Client: The target is the bacterial nucleoid-associated protein SAMN02745716_0415: MKKGARQTNLGDLMKQAQRLQADVAKAQEELRVATVEASAGGGMVKAVVSGDLELRELKIDPRAIDPEDAELLAEMVMAAVNEALRGAQELANRKLGAATGGFADLLPGDLRPPGL

The starting nanobody, numbered sequentially along its chain, is: EVQLLESGGGLVQPGGSLRLSCAASGFQTTHYVMSWVRQAPGKGPEWVSGIGGGRDSGYYARSVKGRFTISRDNSKNTLYLQMNSLRAEDTAVYYCARDEPYGGYHYHYFDFDYRGQGTLVTVSS

The two are predicted to dock like this:
């Protein structure tokens, strides 16, 4: 009775762990191809960042380029890229949280994956 | 719903000062690139100043650098533009705007996704 119940519960936990690994892998692949974009300077600088936090594109309108004020361009680039990174981190948190939510409830808190 | 409400415009003499306010609701300004944009009569819009999410200091178009200061009061979720040494060329409707935040859906590729109604600044003797 006790062994049968534990084996049944352990078997169910192992199956859910396998599903979790598959769901996390799928979410990670979706993040690699997902993108977030942001702009600064009223669209004069645009940045595109992937869900796995790689800068994929940086577009700079010539109106943003003043040779006597490179610091302004740098500020606009930083603003756009940092905003895109923040959005990409939020996207990653949502996708990984959704993939792990059901399984994480079955684990003690100290065994849960970080960032979930 | 996201809303931006500008105030503080008015008539001022050259050399004077004004402080514009932009009260934001429906989002936290500290999480976004925010801008001031102006449109003079008969002209297209001109970007004036911006401030990045989580930053305390901003950056400025050359035409206003040294005279204008952008700032943010996070406790009031409000953006400010302190305008000093005003000139006739500064006469315009001033808009507070939120730059494109992010778009996993690609609906907001450029310009601003929200802006207010504007507040008129007239600099005249």
């Amino acid at each position: 009775m006790k062994k049968g119940a534990r084996q049944t519960n352990l078997g169910d936990l192992m199956k859910q762990a396998q599903r979790l690994q598959a769901d996390v892998a799928k979410a990670q692949e979706e993040l690699r191809v997902a993108t977030v974009e942001a702009s600064a300077g009223g669209g004069m600088v645009k940045a595109v960042v992937s869900g796995d936090l790689e800068l994929r594109e940086l577009k700079i309108d010539p109106r943003a380029i003043d040779p006597e004020d490179a610091e302004l361009l740098a500020e606009m680039v930083m603003a756009a890229v940092n905003e895109a990174l923040r959005g990409a981190q939020e996207l990653a948190n949502r996708k990984l949280g959704a993939a792990t939510g059901g399984f994480a409830d079955l684990l003690p808190g100290d065994l849960r994956p970080p960032g979930l | 719903e996201v809303q931006l409400l500008e105030s503080g415009g008015g008539l001022v003499q050259p050399g004077g000062s004004l402080r514009l306010s932009c009260a934001a609701s429906g989002f936290q300004t500290t999480h976004y690139v925010m801008s001031w944009v102006r449109q003079a009569p008969g002209k297209g819009p001109e970007w004036v100043s911006g401030i990045g999410g989580g930053r305390d200091s901003g950056y400025y178009a050359r035409s206003v650098k040294g005279r204008f200061t952008i700032s943010r009061d996070n406790s009031k979720n409000t953006l400010y533009l302190q305008m000093n040494s005003l000139r006739a060329e500064d006469t315009a409707v001033y808009y507070c705007a939120r730059d494109e935040p992010y778009g996993g859906y690609h609906y907001h590729y450029f310009d601003f996704d929200y802006r207010g109604q504007g507040t008129l600044v007239t600099v005249s003797s």

Consultant: All structures and binding effects discussed here are computed predictions, not measurements.

Client: Does G52I+P101S reduce how well the binder holds onto the target?

Consultant: Yes, the predicted hold is greatly reduced. In the starting binder, Gly52 in CDR2 grazes the target's Ala79, and Pro101 in CDR3 grazes its Glu37 and Ala38. The variant has no reliable placement, so its contacts are unknown. A branched isoleucine may crowd the target helix, and losing proline may loosen the loop, but this step cannot separate those effects.

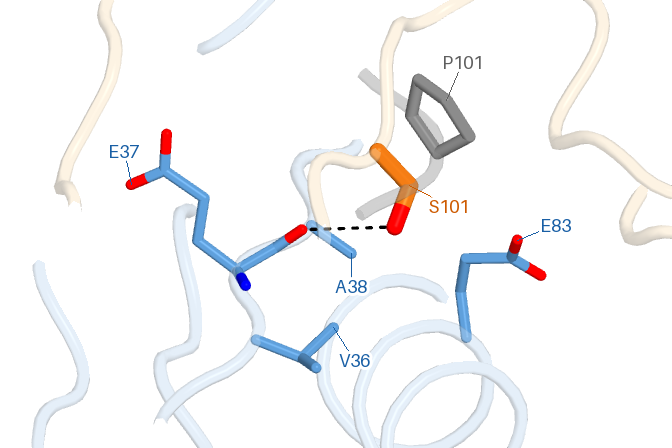
P101S is shown near target Val36, Glu37, Ala38 and Glu83, with the old side chain gray, the new one orange and target residues blue. In every panel, a dashed line is a polar contact in that particular model; the text follows the consensus of the predictions, so the two can differ.

Client: If P101S+F110D were the only difference from the running best, would binding remain the same?

Consultant: No, it is predicted to decrease, and the pose is again uncertain. The binder's Phe110, in CDR3, has no lasting target contact to lose, and its Pro101 only brushes the surface, so the contacts don't explain the decline. The starting design stays.

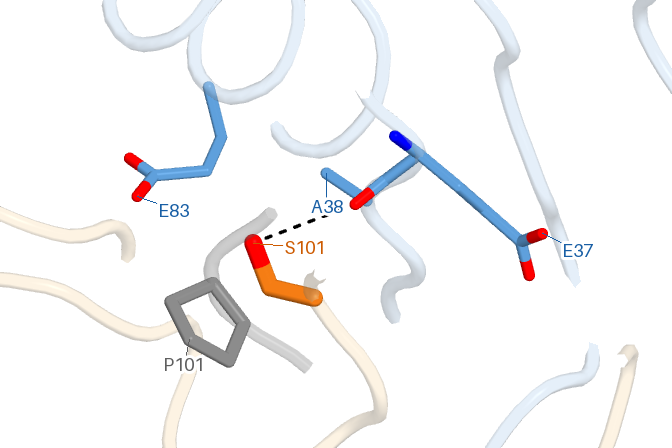
P101S is shown beside target Glu37, Ala38 and Glu83.

Client: How's binding affected by Y32D+D99K+Y102I?

Consultant: Very negatively, in the prediction, with no dependable pose. The binder's Asp99, in CDR3, originally rests against target Ser39 and Ala40 and hydrogen-bonds to the backbone of Ala40, Gly41 and Gly42. Lysine cannot accept hydrogen bonds as a carboxylate does. Both replaced tyrosines make only glancing contact, though an aspartate at binder position 32 might repel target Glu83.

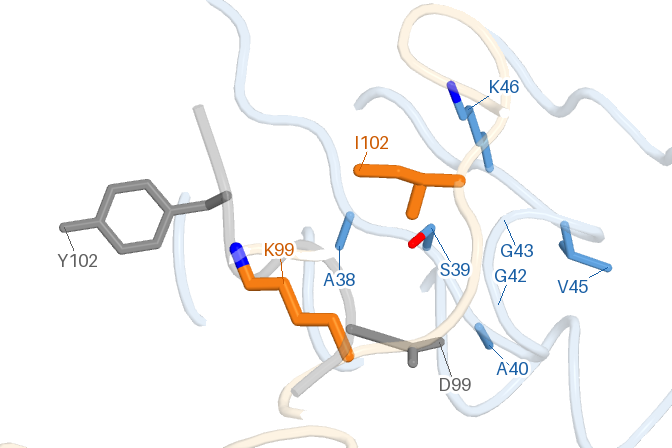
D99K and Y102I are laid onto the earlier pose, with target Ala38, Ser39, Ala40, Gly42 and Lys46.

Client: Does Y32R+P101N+Y109N render the binder less effective at binding the target?

Consultant: No, it is predicted to be far more effective, and it becomes the running best. In CDR1, Tyr32 only skims target Glu83 and Arg86, whereas Arg32 lies against Glu83 and forms a salt bridge with it. In CDR3, Asn101 hydrogen-bonds to that same glutamate, and Asn109 gains a backbone hydrogen bond to target Arg63 where tyrosine has no steady partner. The binder's unchanged Arg55 also gains a salt bridge to target Glu75. Pairing these helical acids with positive charges and hydrogen-bond donors plausibly helps, though the credit belongs to the mutations together.

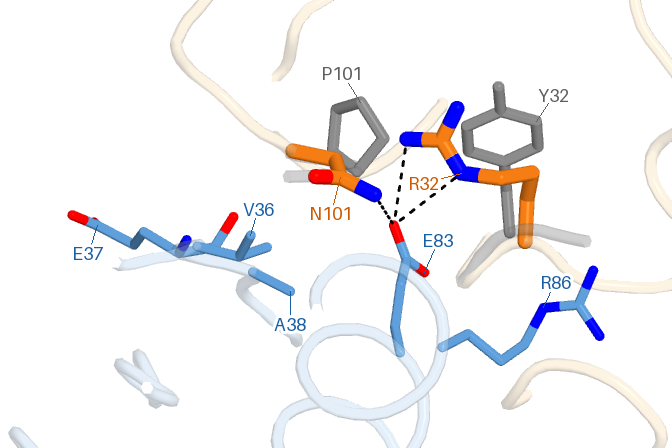
P101N and Y32R are shown with target Val36, Glu37, Ala38, Glu83 and Arg86.

Client: Does H31W+V33Q strengthen how the binder holds onto the target?

Consultant: No, modelled binding gets weaker. In CDR1, His31 leans on target Arg86, while Trp31 makes a backbone hydrogen bond to it instead. The binder's Val33 nestles against target Ala40, Ala79 and Glu83; glutamine keeps the backbone bond to Glu83 but packs only against Ala40. The binder's Asp99 also loses its packing against target Ser39 and Ala40. A compact, nonpolar side chain probably suits the two alanines better, though the tryptophan may share the blame.

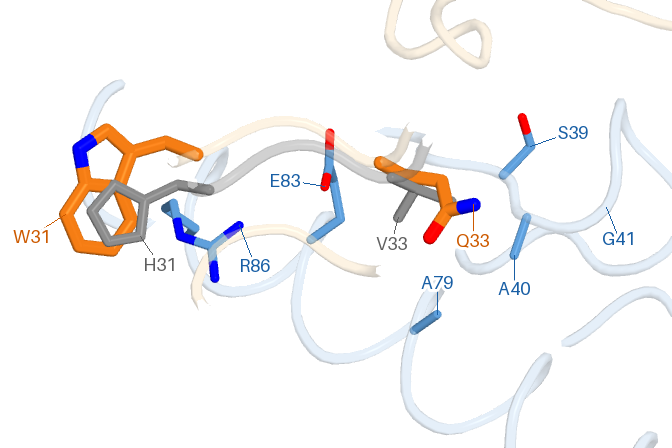
V33Q and H31W are shown with target Ser39, Ala40, Ala79, Glu83 and Arg86.

Client: Estimate whether Y59F+D99A+Y102G improves, impairs, or maintains binding.

Consultant: It likely impairs binding severely, and no trustworthy pose emerges. Alanine removes the binder's Asp99 carboxylate, which bonds to the backbone of target Gly41 and Gly42. Glycine removes the binder's Tyr102 ring from target Val36 and may loosen its backbone pairing with target Glu37. In CDR2, Tyr59 covers target Leu72, Glu75, Met76 and Ala79, and phenylalanine preserves that ring, so it looks the mildest change.

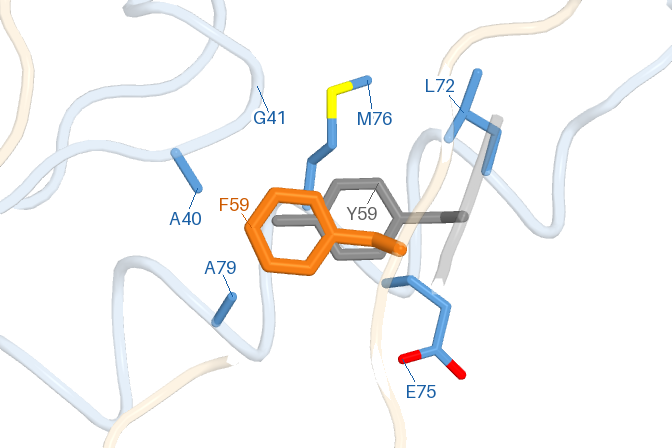
Y59F is shown with target Ala40, Gly41, Leu72, Glu75, Met76 and Ala79.

Client: Does E100T+N101S reduce the binder's hold on the target?

Consultant: No, the predicted hold becomes firmer, and both CDR3 mutations join the running best. Thr100 keeps the backbone hydrogen bonds that Glu100 makes to target Ser39. Ser101 gives up asparagine's hydrogen bond to target Glu83, while the binder's Asp99 loses packing with target Ser39 and its Tyr102 loses the backbone bond to target Glu37. The contacts therefore don't explain the gain. Removing a negative charge near an acidic surface is one possibility.

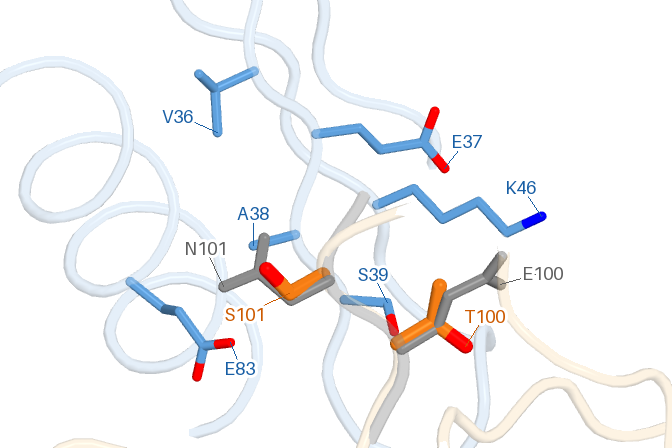
E100T and N101S are shown with target Glu37, Ala38, Ser39, Lys46 and Glu83.

Client: If S35Y+Y59T+N109G were the only difference from the running best, would binding remain the same?

Consultant: No, it is expected to fall sharply, and the binder cannot be placed with confidence. Its Ser35, in CDR1, just reaches target Gly41 and Gly42, where tyrosine may not fit. Threonine at binder position 59 lacks the ring that spans target Leu72, Glu75, Met76 and Ala79. Glycine at 109 could in principle keep the backbone bond to target Arg63, but adds flexibility. Any of these could contribute.

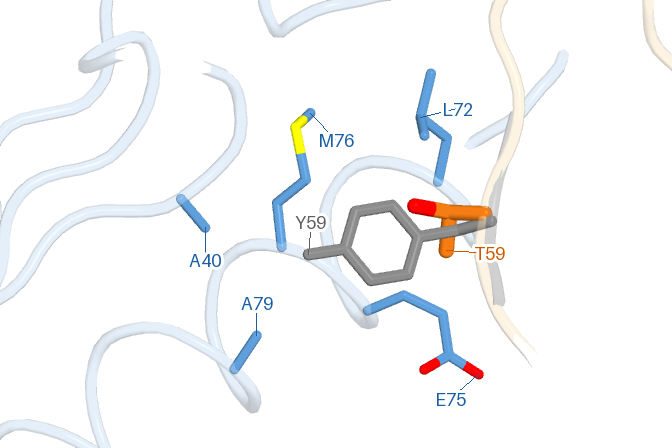
Y59T is laid onto the earlier pose, with target Ala40, Leu72, Glu75, Met76 and Ala79.

Client: How's binding affected by G52N+Y102R+F110M?

Consultant: It isn't, really, as modelled, so the running best stays. Two lightly engaged binder positions gain partners: Asn52 hydrogen-bonds to target Glu75, and Arg102 packs along target Val36, Ala38 and Gly87 while forming salt bridges with Glu83 and Glu90. Met110 sits on target Gly42 as phenylalanine does. However, the binder's Arg32 loses its bridge to target Glu83, and its His31 comes off target Arg86. The arginines may compete for one acid, with gains and losses cancelling.

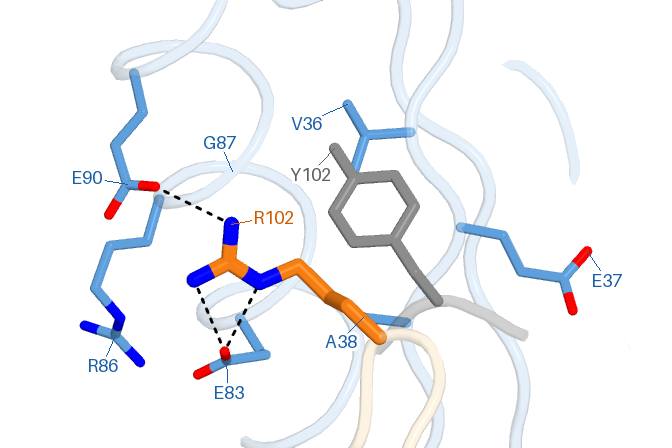
Y102R is shown with target Val36, Ala38, Glu83, Gly87 and Glu90.

Client: Does Y59D+N109G+F110Y render the binder less effective?

Consultant: Yes, far less effective by prediction, with no credible pose. Aspartate replaces the binder's Tyr59 ring with a negative charge beside target Glu75 and the nonpolar Leu72 and Met76, which looks a poor match. The other mutations alter residues touching target Arg63 and Gly42, so position 59 cannot be blamed alone.

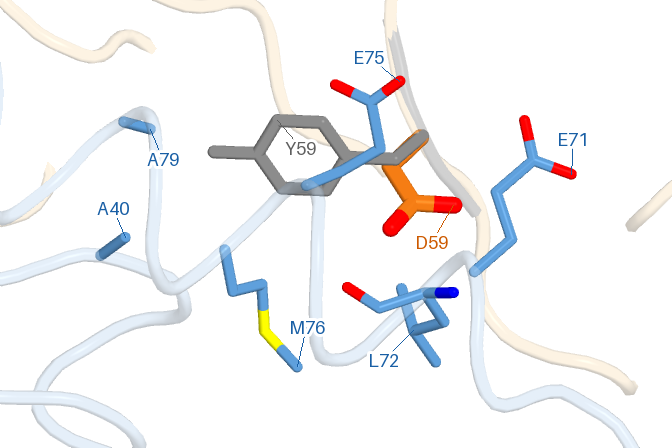
Y59D is laid onto the earlier pose, with target Glu71, Leu72, Glu75, Met76 and Ala79.

Client: Does S101A+Y102I strengthen the binder's hold?

Consultant: No, computed binding stays roughly where it is, and neither mutation is kept. The binder's Ser101 and Tyr102 only skim the area around target Glu37, as do alanine and isoleucine. Neither the serine hydroxyl nor the aromatic ring seems necessary here.

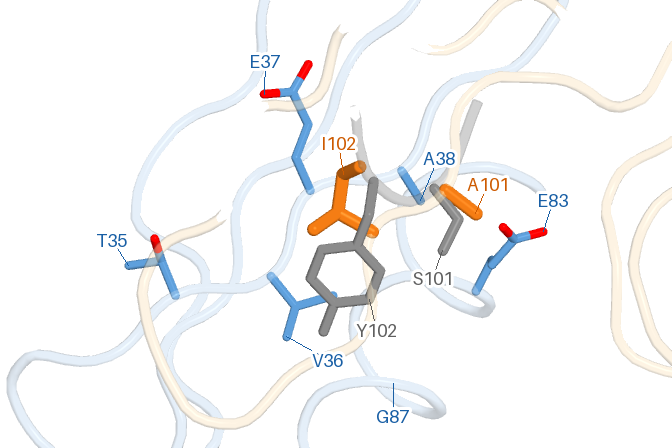
Y102I and S101A are shown with target Val36, Glu37, Ala38 and Glu83.

Client: Estimate whether Y102Q+D111R improves, impairs, or maintains binding.

Consultant: It likely maintains binding, leaving the running best unchanged. Binder position 102 remains peripheral. In CDR3, Asp111 has a salt bridge to target Lys46 and a backbone-to-backbone hydrogen bond with target Gly42; arginine keeps only the latter. Tolerance of this charge reversal suggests that the bridge is dispensable.

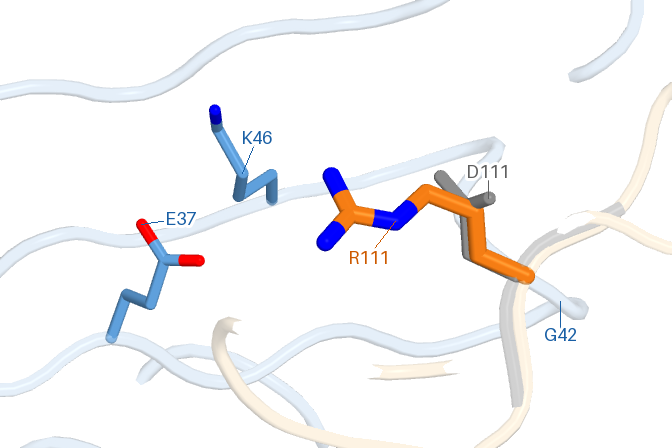
D111R is shown with target Glu37, Gly42 and Lys46.

Client: Does S35V+F110Y reduce how well the binder holds on?

Consultant: Yes, the predicted hold is much reduced. Yet the binder's Tyr110 rests on target Gly42 just as phenylalanine does, and its Val35 still grazes that glycine, losing only serine's faint touch on target Gly41. The contacts don't account for so large a drop. The space around this target loop may be intolerant of a branched side chain or an added hydroxyl.

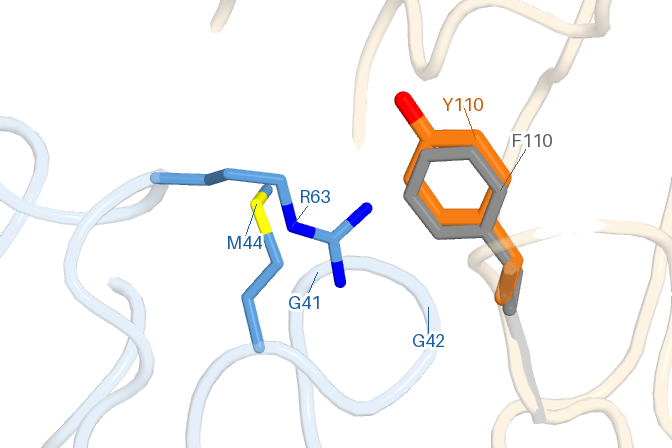
F110Y is shown with target Gly41, Gly42, Met44 and Arg63.

Client: If Y59F+S101P were the only difference from the running best, would binding remain the same?

Consultant: Yes, it is predicted to remain about the same, and the pair is not adopted. The binder's Phe59 covers target Leu72, Glu75, Met76 and Ala79 as tyrosine does, suggesting that the ring matters more than its hydroxyl. Proline at binder position 101 loses only marginal contacts. In hindsight, the earlier drop with Y59F+D99A+Y102G more probably comes from the CDR3 mutations.

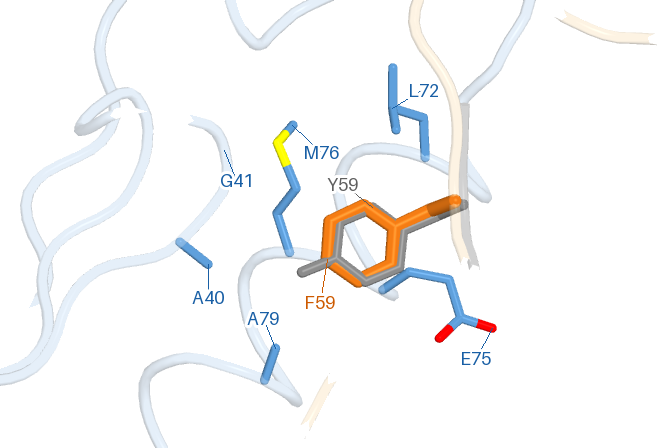
Y59F is shown against target Leu72, Glu75, Met76 and Ala79.

Client: How's binding affected by R55L+F110S+F112A?

Consultant: Negatively, according to the prediction. In CDR2, Leu55 trades arginine's salt bridge to target Glu75 for packing against Glu75, Met78 and Ala79. In CDR3, both phenylalanines give up their contact with target Gly42: Ser110 hydrogen-bonds to target Lys46 instead, and Ala112 has no steady partner. The binder's backbone bonds to target Arg63 and Gly42 also disappear. The new contacts apparently fail to make up for these losses.

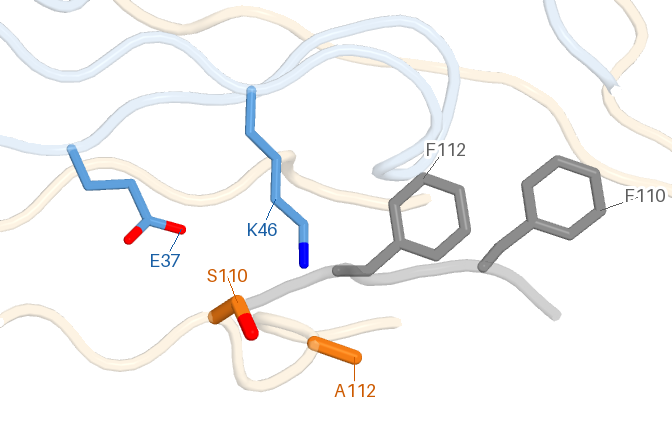
F110S and F112A are shown with target Glu37 and Lys46, with the old binder laid onto the new pose.

Client: Which design is best overall?

Consultant: The one carrying Y32R+E100T+P101S+Y109N. It is predicted to bind far better than the start, with moderate confidence in its modelled interface: EVQLLESGGGLVQPGGSLRLSCAASGFQTTHRVMSWVRQAPGKGPEWVSGIGGGRDSGYYARSVKGRFTISRDNSKNTLYLQMNSLRAEDTAVYYCARDTSYGGYHYHNFDFDYRGQGTLVTVSS

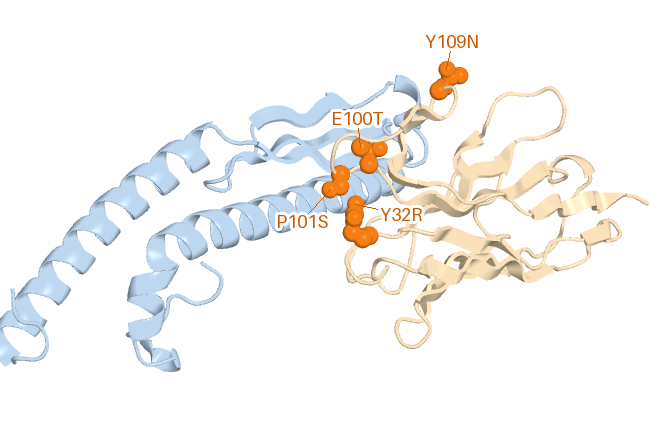
The final complex shows the target in pale blue and the binder in pale orange, with side chains that differ from the start as orange spheres.

Client: What does this target want from a binder?

Consultant: The predictions favor positive partners for its acids: binder Arg32 for target Glu83, Arg55 for Glu75, and framework Arg62 and Lys65 for Asp66, Glu68 and Asp69. They favor nonpolar cover nearby, with an aromatic ring at binder position 59, compact Val33, and Trp47 against target Gly41, Met44 and Leu72, although no step tests the framework residues.

Around the target's glycine-rich loop, they favor keeping the binder's Asp99 as a hydrogen-bond acceptor, a small Ser35, and phenylalanines at 110 and 112. Binder positions 100, 109 and 111 make backbone bonds, while 101, 102 and 111 tolerate some variety.

The predictions disfavor combinations that remove the binder's Asp99 or its ring at 59, enlarge 33 or 35, or put acids beside target Glu75 or Glu83. Because every step changes several residues, each single-position preference remains an inference.